# Reading the interface of a minibinder against a DUF1667 protein

The surface this binder covers is a stretch of target strand, the loops around it and part of a neighbouring helix, mixing exposed backbone and threonines with methionines and charged side chains. The target is a DUF1667 domain-containing protein from an Oscillospiraceae bacterium, and a 94-residue minibinder meets it with a beta sheet.

Target sequence: MNRELTCIICPKGCLLRVEGNESDLIATGNACPRGAQYAKQECTNPVRTLTTVLRVSNRCDTMVAVKTLRPIPKAAIPAAMAQLRNITVTAPVSIGDTVLDDLFGSPVVVTKGAE

Starting binder: GPVYKNSQYFFQASKDKAKAALKAALDKAAAESPEVKKAIEKNKDRLDEFGSLSPEELKEPHTLQIKSGNVLIGITMHQDGDETQVEMEVLVRQ

Modelled complex:
């Protein structure tokens, strides 16, 4: 592995390089230890916040927006989307409401509701 | 009750490429349904404006909803890590 990426841990935006085998990665270019950890995580098991819209069962002209409260494995996103496709919500729904308690390690919460 | 044909489109692109990712989702949806193509064409100005959101704006999720006839399109976009996510749900009421 030989990959460059920009650190997002702090505003410094260090240019990071990750090299080596999957079991023995070395990260350089970081200004702090968290940058090295971020670089290794991103190259081996990246995580992402998943956002989507869901159908509203009792409305015909709107959808609600949701997100995972915490980042989930990027590799899980196809399966996560498949699960979310089967979920509808019933209005009224407010920002902050939990629509699913656990999706690959995170609750799913409303970011744009429906009356 | 009402019957929907539900299509889902998910694209990821490099940081600063949100417009290209959105265009890819819209082009694919339009190619798969004439009704969706017409809805996209009718709402081109709103979709272009949404696609022009800056990387700074996209640090938080943004959502656009379009209703045109029997077509409902919901789109979310946000930047996470070095990538921009575009997720689009298209419902066509039968």
């Amino acid at each position: 592995m030989n990959r460059e990426l920009t650190c997002i841990i702090c505003p410094k935006g260090c240019l990071l390089r990750v090299e080596g085998n999957e079991s023995d990665l070395i990260a350089t270019g970081n200004a702090c230890p968290r940058g090295a950890q971020y670089a290794k995580q991103e190259c081996t098991n990246p995580v992402r916040t998943l956002t989507t819209v869901l159908r509203v069962s009792n409305r015909c002209d709107t959808m609600v927006a949701v997100k995972t409260l915490r980042p989930i494995p990027k590799a899980a996103i196809p399966a996560a989307m498949a699960q979310l496709r089967n979920i509808t919500v019933t209005a009224p729904v407010s920002i902050g409401d939990t629509v699913l308690d656990d999706l690959f390690g995170s609750p799913v919460v409303v970011t744009k509701g429906a009356e | 009750g009402p019957v929907y044909k539900n299509s889902q489109y998910f694209f990821q692109a490099s940081k600063d490429k949100a417009k290209a990712a959105l265009k890819a989702a819209l082009d694919k949806a339009a190619a798969e349904s004439p009704e969706v193509k017409k809805a996209i064409e009718k709402n081109k100005d709103r979709l272009d404006e949404f696609g022009s959101l800056s990387p700074e704006e996209l640090k938080e999720p943004h959502t656009l909803q379009i209703k045109s006839g029997n077509v409902l399109i919901g789109i979310t976009m946000h930047q996470d890590g070095d990538e921009t996510q575009v997720e689009m749900e298209v419902l066509v009421r039968q």

All structures and outcomes here come from computation, with no affinity measured. Each variant carries one swap in the binder and is compared with the incumbent, the best design so far.

## The binder's third and first strands

The first swap is p.Gly74Leu, in the binder's third strand, where glycine only grazes the target's Val53 and Met63. The variant is expected to be a much weaker binder, and the starting design remains the incumbent. The model cannot place it on the target with confidence, so there are no new contacts to read. Probably the sheet lies too close to the target here to admit a leucine.

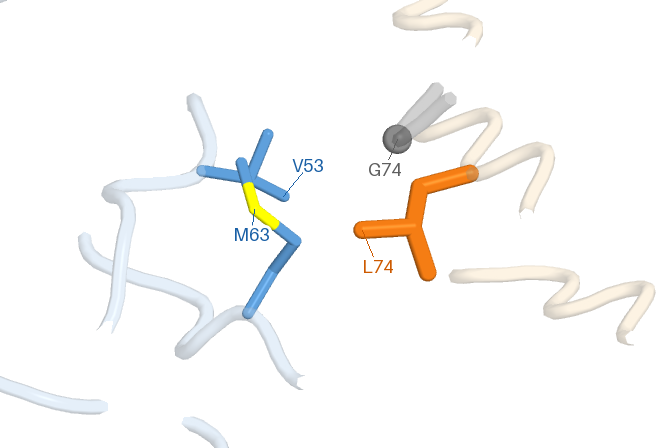
The p.Gly74Leu swap beside the target's Val53 and Met63, with the old residue gray, the new side chain orange and target residues blue. In every panel, a dashed line is a polar contact in that particular model; the text follows the consensus of the predictions, so the two can differ.

In the first strand, p.Tyr4Trp replaces a ring that brushes the target's Arg55 and Cys60. Expect a binder of about the same strength, so tyrosine stays. Tryptophan makes the same glancing contacts, which suggests that a larger ring finds little extra to grip. The binder's Gln8 gains a hydrogen bond to the backbone of target Met81, without evident benefit.

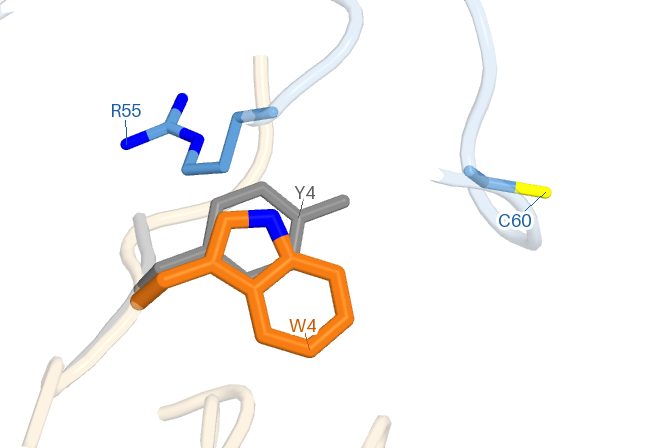
The p.Tyr4Trp swap with the target's Arg55 and Cys60.

## Polar contacts with the target's backbone

The binder's Gln85, in the fourth strand, hydrogen-bonds to the backbone of target Thr49, and p.Gln85Asn shortens it by one carbon. This is expected to be a weaker binder and is dropped. Asparagine hardly reaches Thr49. The binder's His78 also loses its hydrogen bonds to target Thr49 and Thr51, packing on Thr49 instead, and binder Asp82 comes near the like-charged target Glu42. Although binder Tyr4 gains a bond to the backbone of target Cys60, the shorter amide seems to unsettle a local polar network.

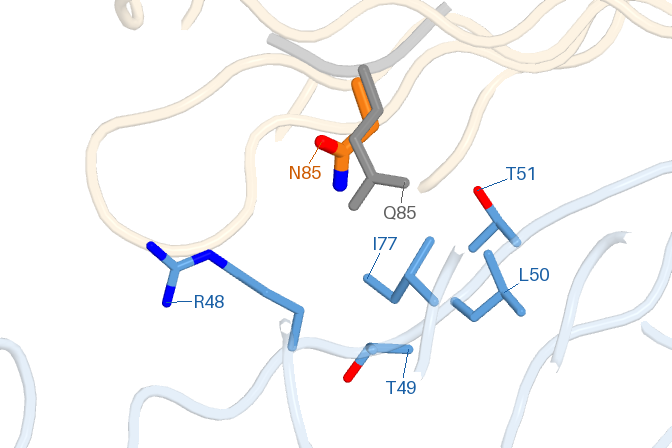
The p.Gln85Asn swap near the target's Thr49, Leu50 and Thr51.

The same shortening in the second strand, p.Gln65Asn, alters a residue that hydrogen-bonds to the target's Thr62 and the backbone of Met63. Predicted binding is essentially unchanged, and the incumbent stands. Asparagine keeps both bonds and packs against both residues, so these partners appear to be within reach of a shorter amide.

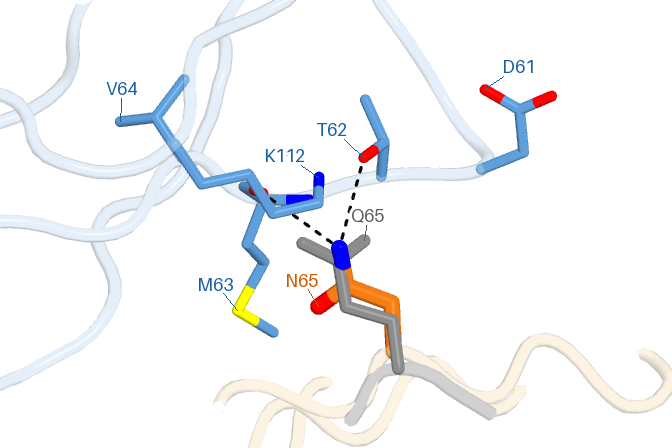
The p.Gln65Asn swap with the target's Asp61, Thr62 and Met63.

With p.Gln65Gly, the side chain that bonds to target Thr62 and Met63 is removed altogether. A weaker binder is expected, so glutamine is retained. Glycine makes no lasting contact with the target. The lost hydrogen bonds are the likely cost, though glycine may also loosen the strand.

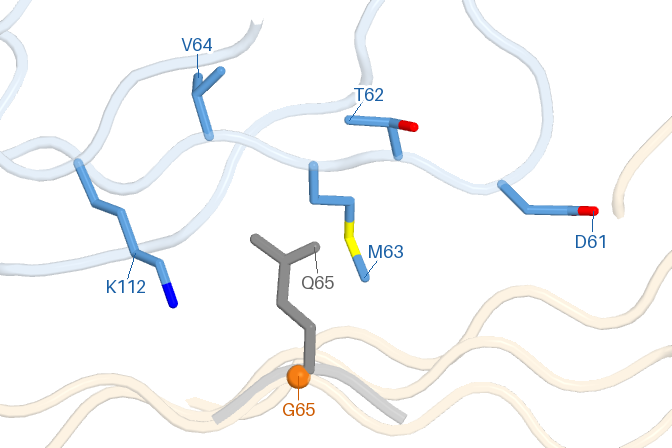
The p.Gln65Gly swap with the target's Asp61, Thr62 and Met63.

Back in the third strand, p.His78Tyr changes a ring that rests on target Thr51 and hydrogen-bonds to it and to the Thr49 backbone. The result is expected to be a far weaker binder and is discarded. No reliable bound arrangement emerges. Tyrosine is longer and lacks histidine's ring nitrogens, so it plausibly can neither fit the space nor reproduce the bonds.

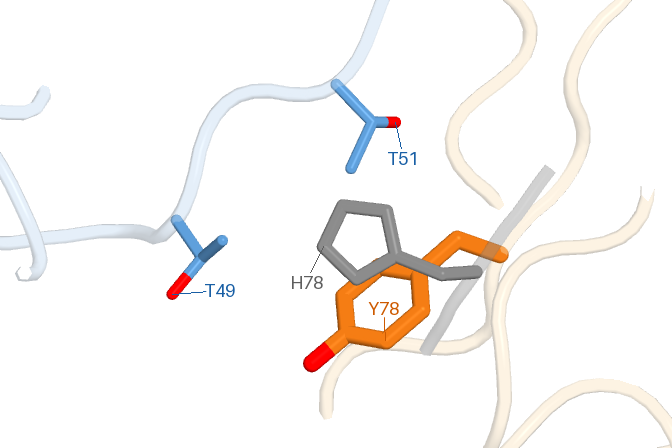
The p.His78Tyr swap with the target's Thr49 and Thr51.

## Side chains packed against the target's loop and strands

The binder's Leu72 lies against the target's Asp61, Thr62 and Met63, and p.Leu72Phe makes it aromatic. The variant is expected to be a weaker binder, and leucine stays. Phenylalanine touches the same residues, so the contacts alone do not explain the loss. A flat, rigid ring may simply follow this loop less well.

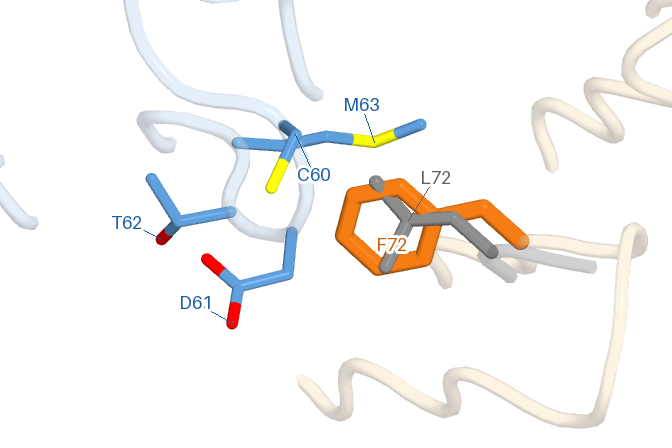
The p.Leu72Phe swap against the target's Asp61, Thr62 and Met63.

In the fourth strand, p.Glu87Asp shortens an acid that hydrogen-bonds to target Thr52 and packs on Thr52 and Met81. This variant is expected to be a stronger binder and becomes the incumbent. Aspartate keeps the Thr52 contacts, but in this model neither it nor binder Gln8 packs on Met81, while binder Tyr4 gains a bond to the backbone of target Cys60. Those changes offer no clear explanation. Perhaps the shorter acid makes the same bond with less crowding and less flexibility to give up.

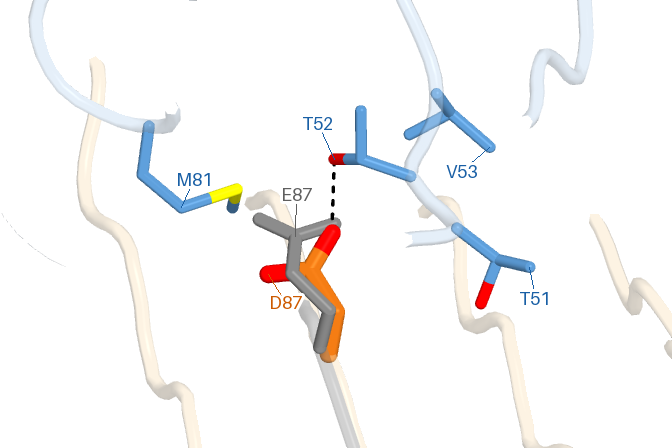
The p.Glu87Asp swap with the target's Thr52, Val53 and Met81.

On that background, p.Thr63Val exchanges a hydroxyl for a methyl in the second strand, where threonine packs on target Ala65. The prediction is a stronger binder, and this variant takes over, carrying Asp87 and Val63 forward. Valine packs on both Ala65 and Lys112 of the target. Nearby, binder Thr76 gains packing and a backbone bond at target Thr51, and binder Gln65 trades packing on target Met63 for a bond to the Asp61 backbone. Threonine had no hydrogen bond to the target, so a nonpolar group of similar shape probably suits alanine's methyl and lysine's hydrocarbon stem better.

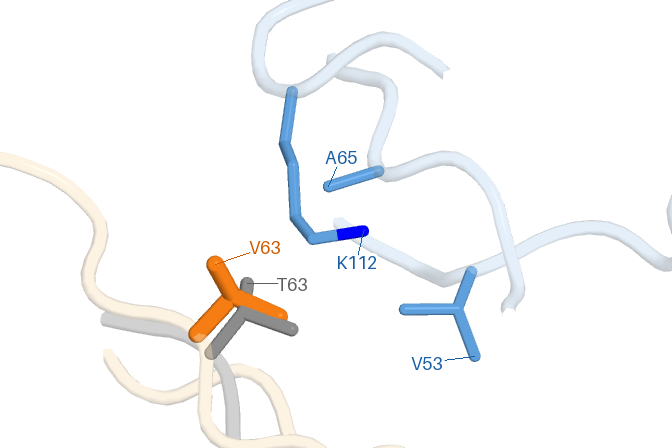
The p.Thr63Val swap with the target's Val53, Ala65 and Lys112.

## The binder's helices and other sheet positions

The swap p.Leu26Val shrinks a residue in the binder's first helix that has no persistent target contact. It is expected to bind about as well as the incumbent and is not kept. Valine also stays clear of the target, presumably leaving the interface undisturbed.

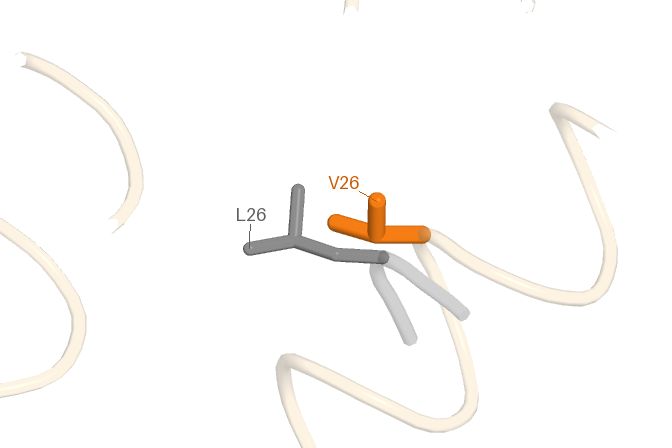
The p.Leu26Val swap, with no target residue close enough to draw.

One turn along that helix, p.Ala30Ser adds a hydroxyl to another residue out of the target's reach. No real change in binding is expected, and alanine remains. The serine finds no target partner either.

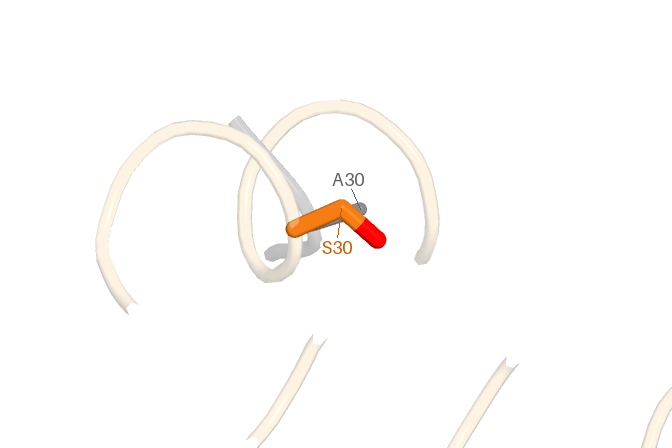
The p.Ala30Ser swap, with no target residue nearby.

In the second helix, p.Ser52Asn replaces a serine that makes no regular contact with the target. The variant is expected to be a comparable binder and is set aside. Asparagine remains off the interface, and added packing of binder Gln8 on target Arg85 makes no apparent difference.

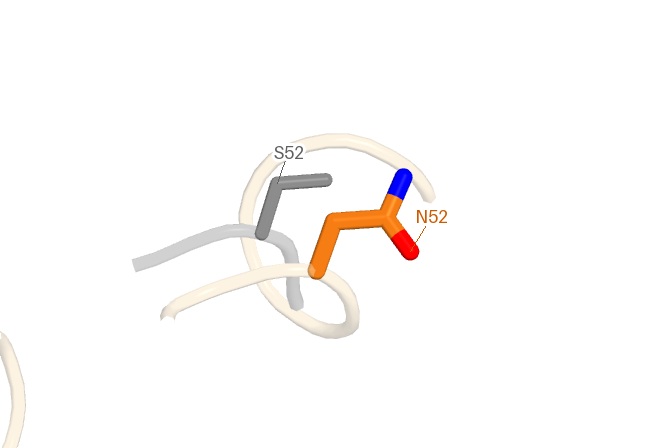
The p.Ser52Asn swap, with no target residue in drawing range.

The binder's Thr84 sits in the fourth strand without engaging the target, and p.Thr84Ser removes its methyl. Predicted strength holds level, so threonine stays. Serine makes no contact either. Side chains alternate faces along a strand, so this one probably points away while its neighbours point at the target.

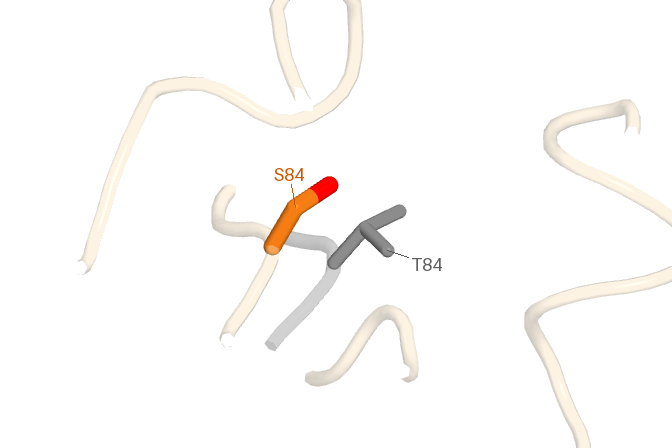
The p.Thr84Ser swap, with no target residue close by.

In the first strand, p.Ala13Val enlarges a side chain with no stable target contact. A similarly strong binder is expected, and the incumbent is unchanged. Valine does not reach the target, so the added bulk seems irrelevant to the interface.

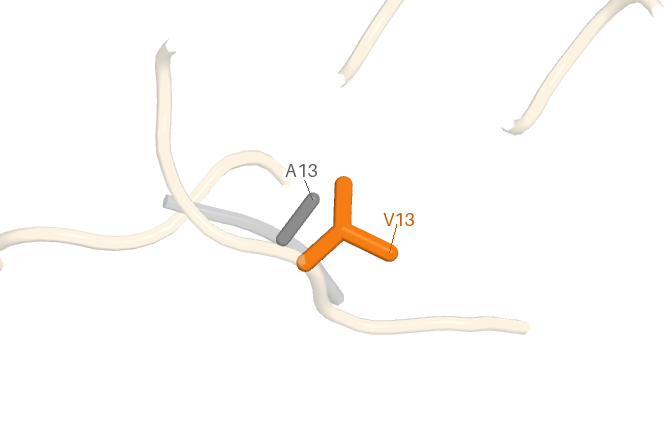
The p.Ala13Val swap, with no target residue near enough to show.

## Around the target's charged residues

The binder's Glu83 forms salt bridges with the target's Arg48 and Lys74, and p.Glu83Arg reverses its charge. This is expected to be a much weaker binder and is rejected. The salt bridges vanish, and arginine only skims Arg48. Putting a positive charge beside positive partners most likely turns attraction into repulsion.

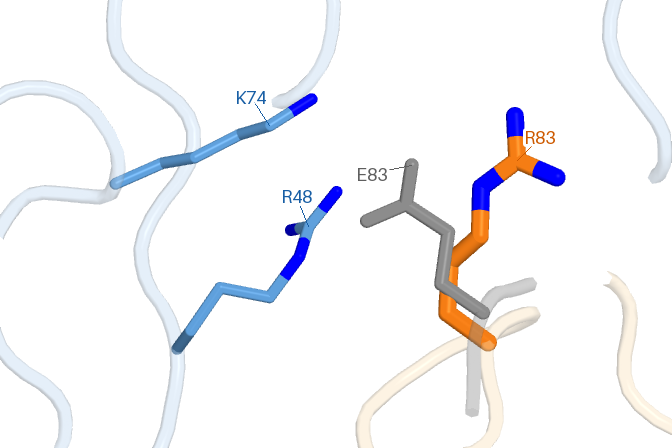
The p.Glu83Arg swap with the target's Arg48 and Lys74.

In the incumbent, Gln65 packs on target Thr62 and hydrogen-bonds to it and to the backbones of Asp61 and Met63. The swap p.Gln65Arg puts a longer, charged side chain there. The variant is expected to be neither a stronger nor a weaker binder, so glutamine stays. Arginine keeps the Thr62 and Met63 bonds, and reaches the backbone of target Gly113 in place of Asp61. Together with asparagine and glycine, this suggests that bonding to Thr62 and Met63 matters more than length or charge.

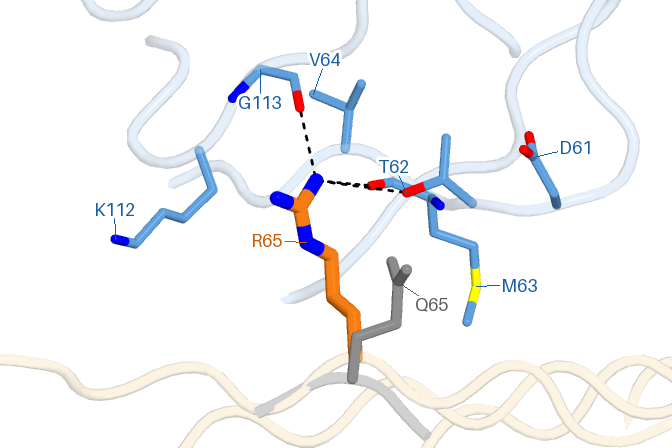
The p.Gln65Arg swap with the target's Asp61, Thr62, Met63 and Gly113.

## The whole interface

The best design overall combines p.Glu87Asp and p.Thr63Val. It is expected to be a much stronger binder than the starting design, and its interface is modelled with confidence.

Final binder: GPVYKNSQYFFQASKDKAKAALKAALDKAAAESPEVKKAIEKNKDRLDEFGSLSPEELKEPHVLQIKSGNVLIGITMHQDGDETQVDMEVLVRQ

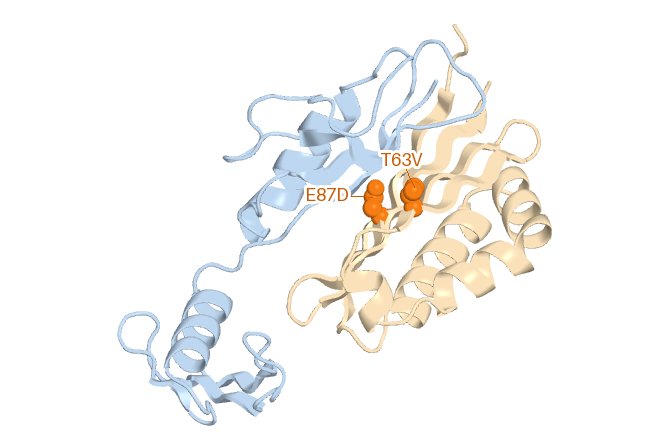
The final complex, with the target pale blue, the binder pale orange and the side chains that differ from the start as orange spheres.

The predictions favor a sheet that reads the target's Arg48 to Thr52 stretch with closely fitted polar groups. On the binder, that means an acid at 83 for target Arg48 and Lys74, histidine at 78 for Thr49 and Thr51, glutamine's reach at 85, and the shorter aspartate at 87 for Thr52. Binder Thr76, Asp80 and Glu89 also bond to this stretch, and Phe10 packs on target Leu50, Ile77 and Met81, though none of these was varied.

Toward the target's Asp61 to Ala65 segment, the predictions favor nonpolar valine at binder position 63, leucine at 72, glycine at 74, and a hydrogen-bonding side chain at 65, where glutamine, asparagine and arginine all serve. They argue against a positive charge at 83, bulkier residues at 72, 74 and 78, shortening 85 and stripping the side chain from 65. The modest swaps tried away from the interface leave predicted binding about where it was.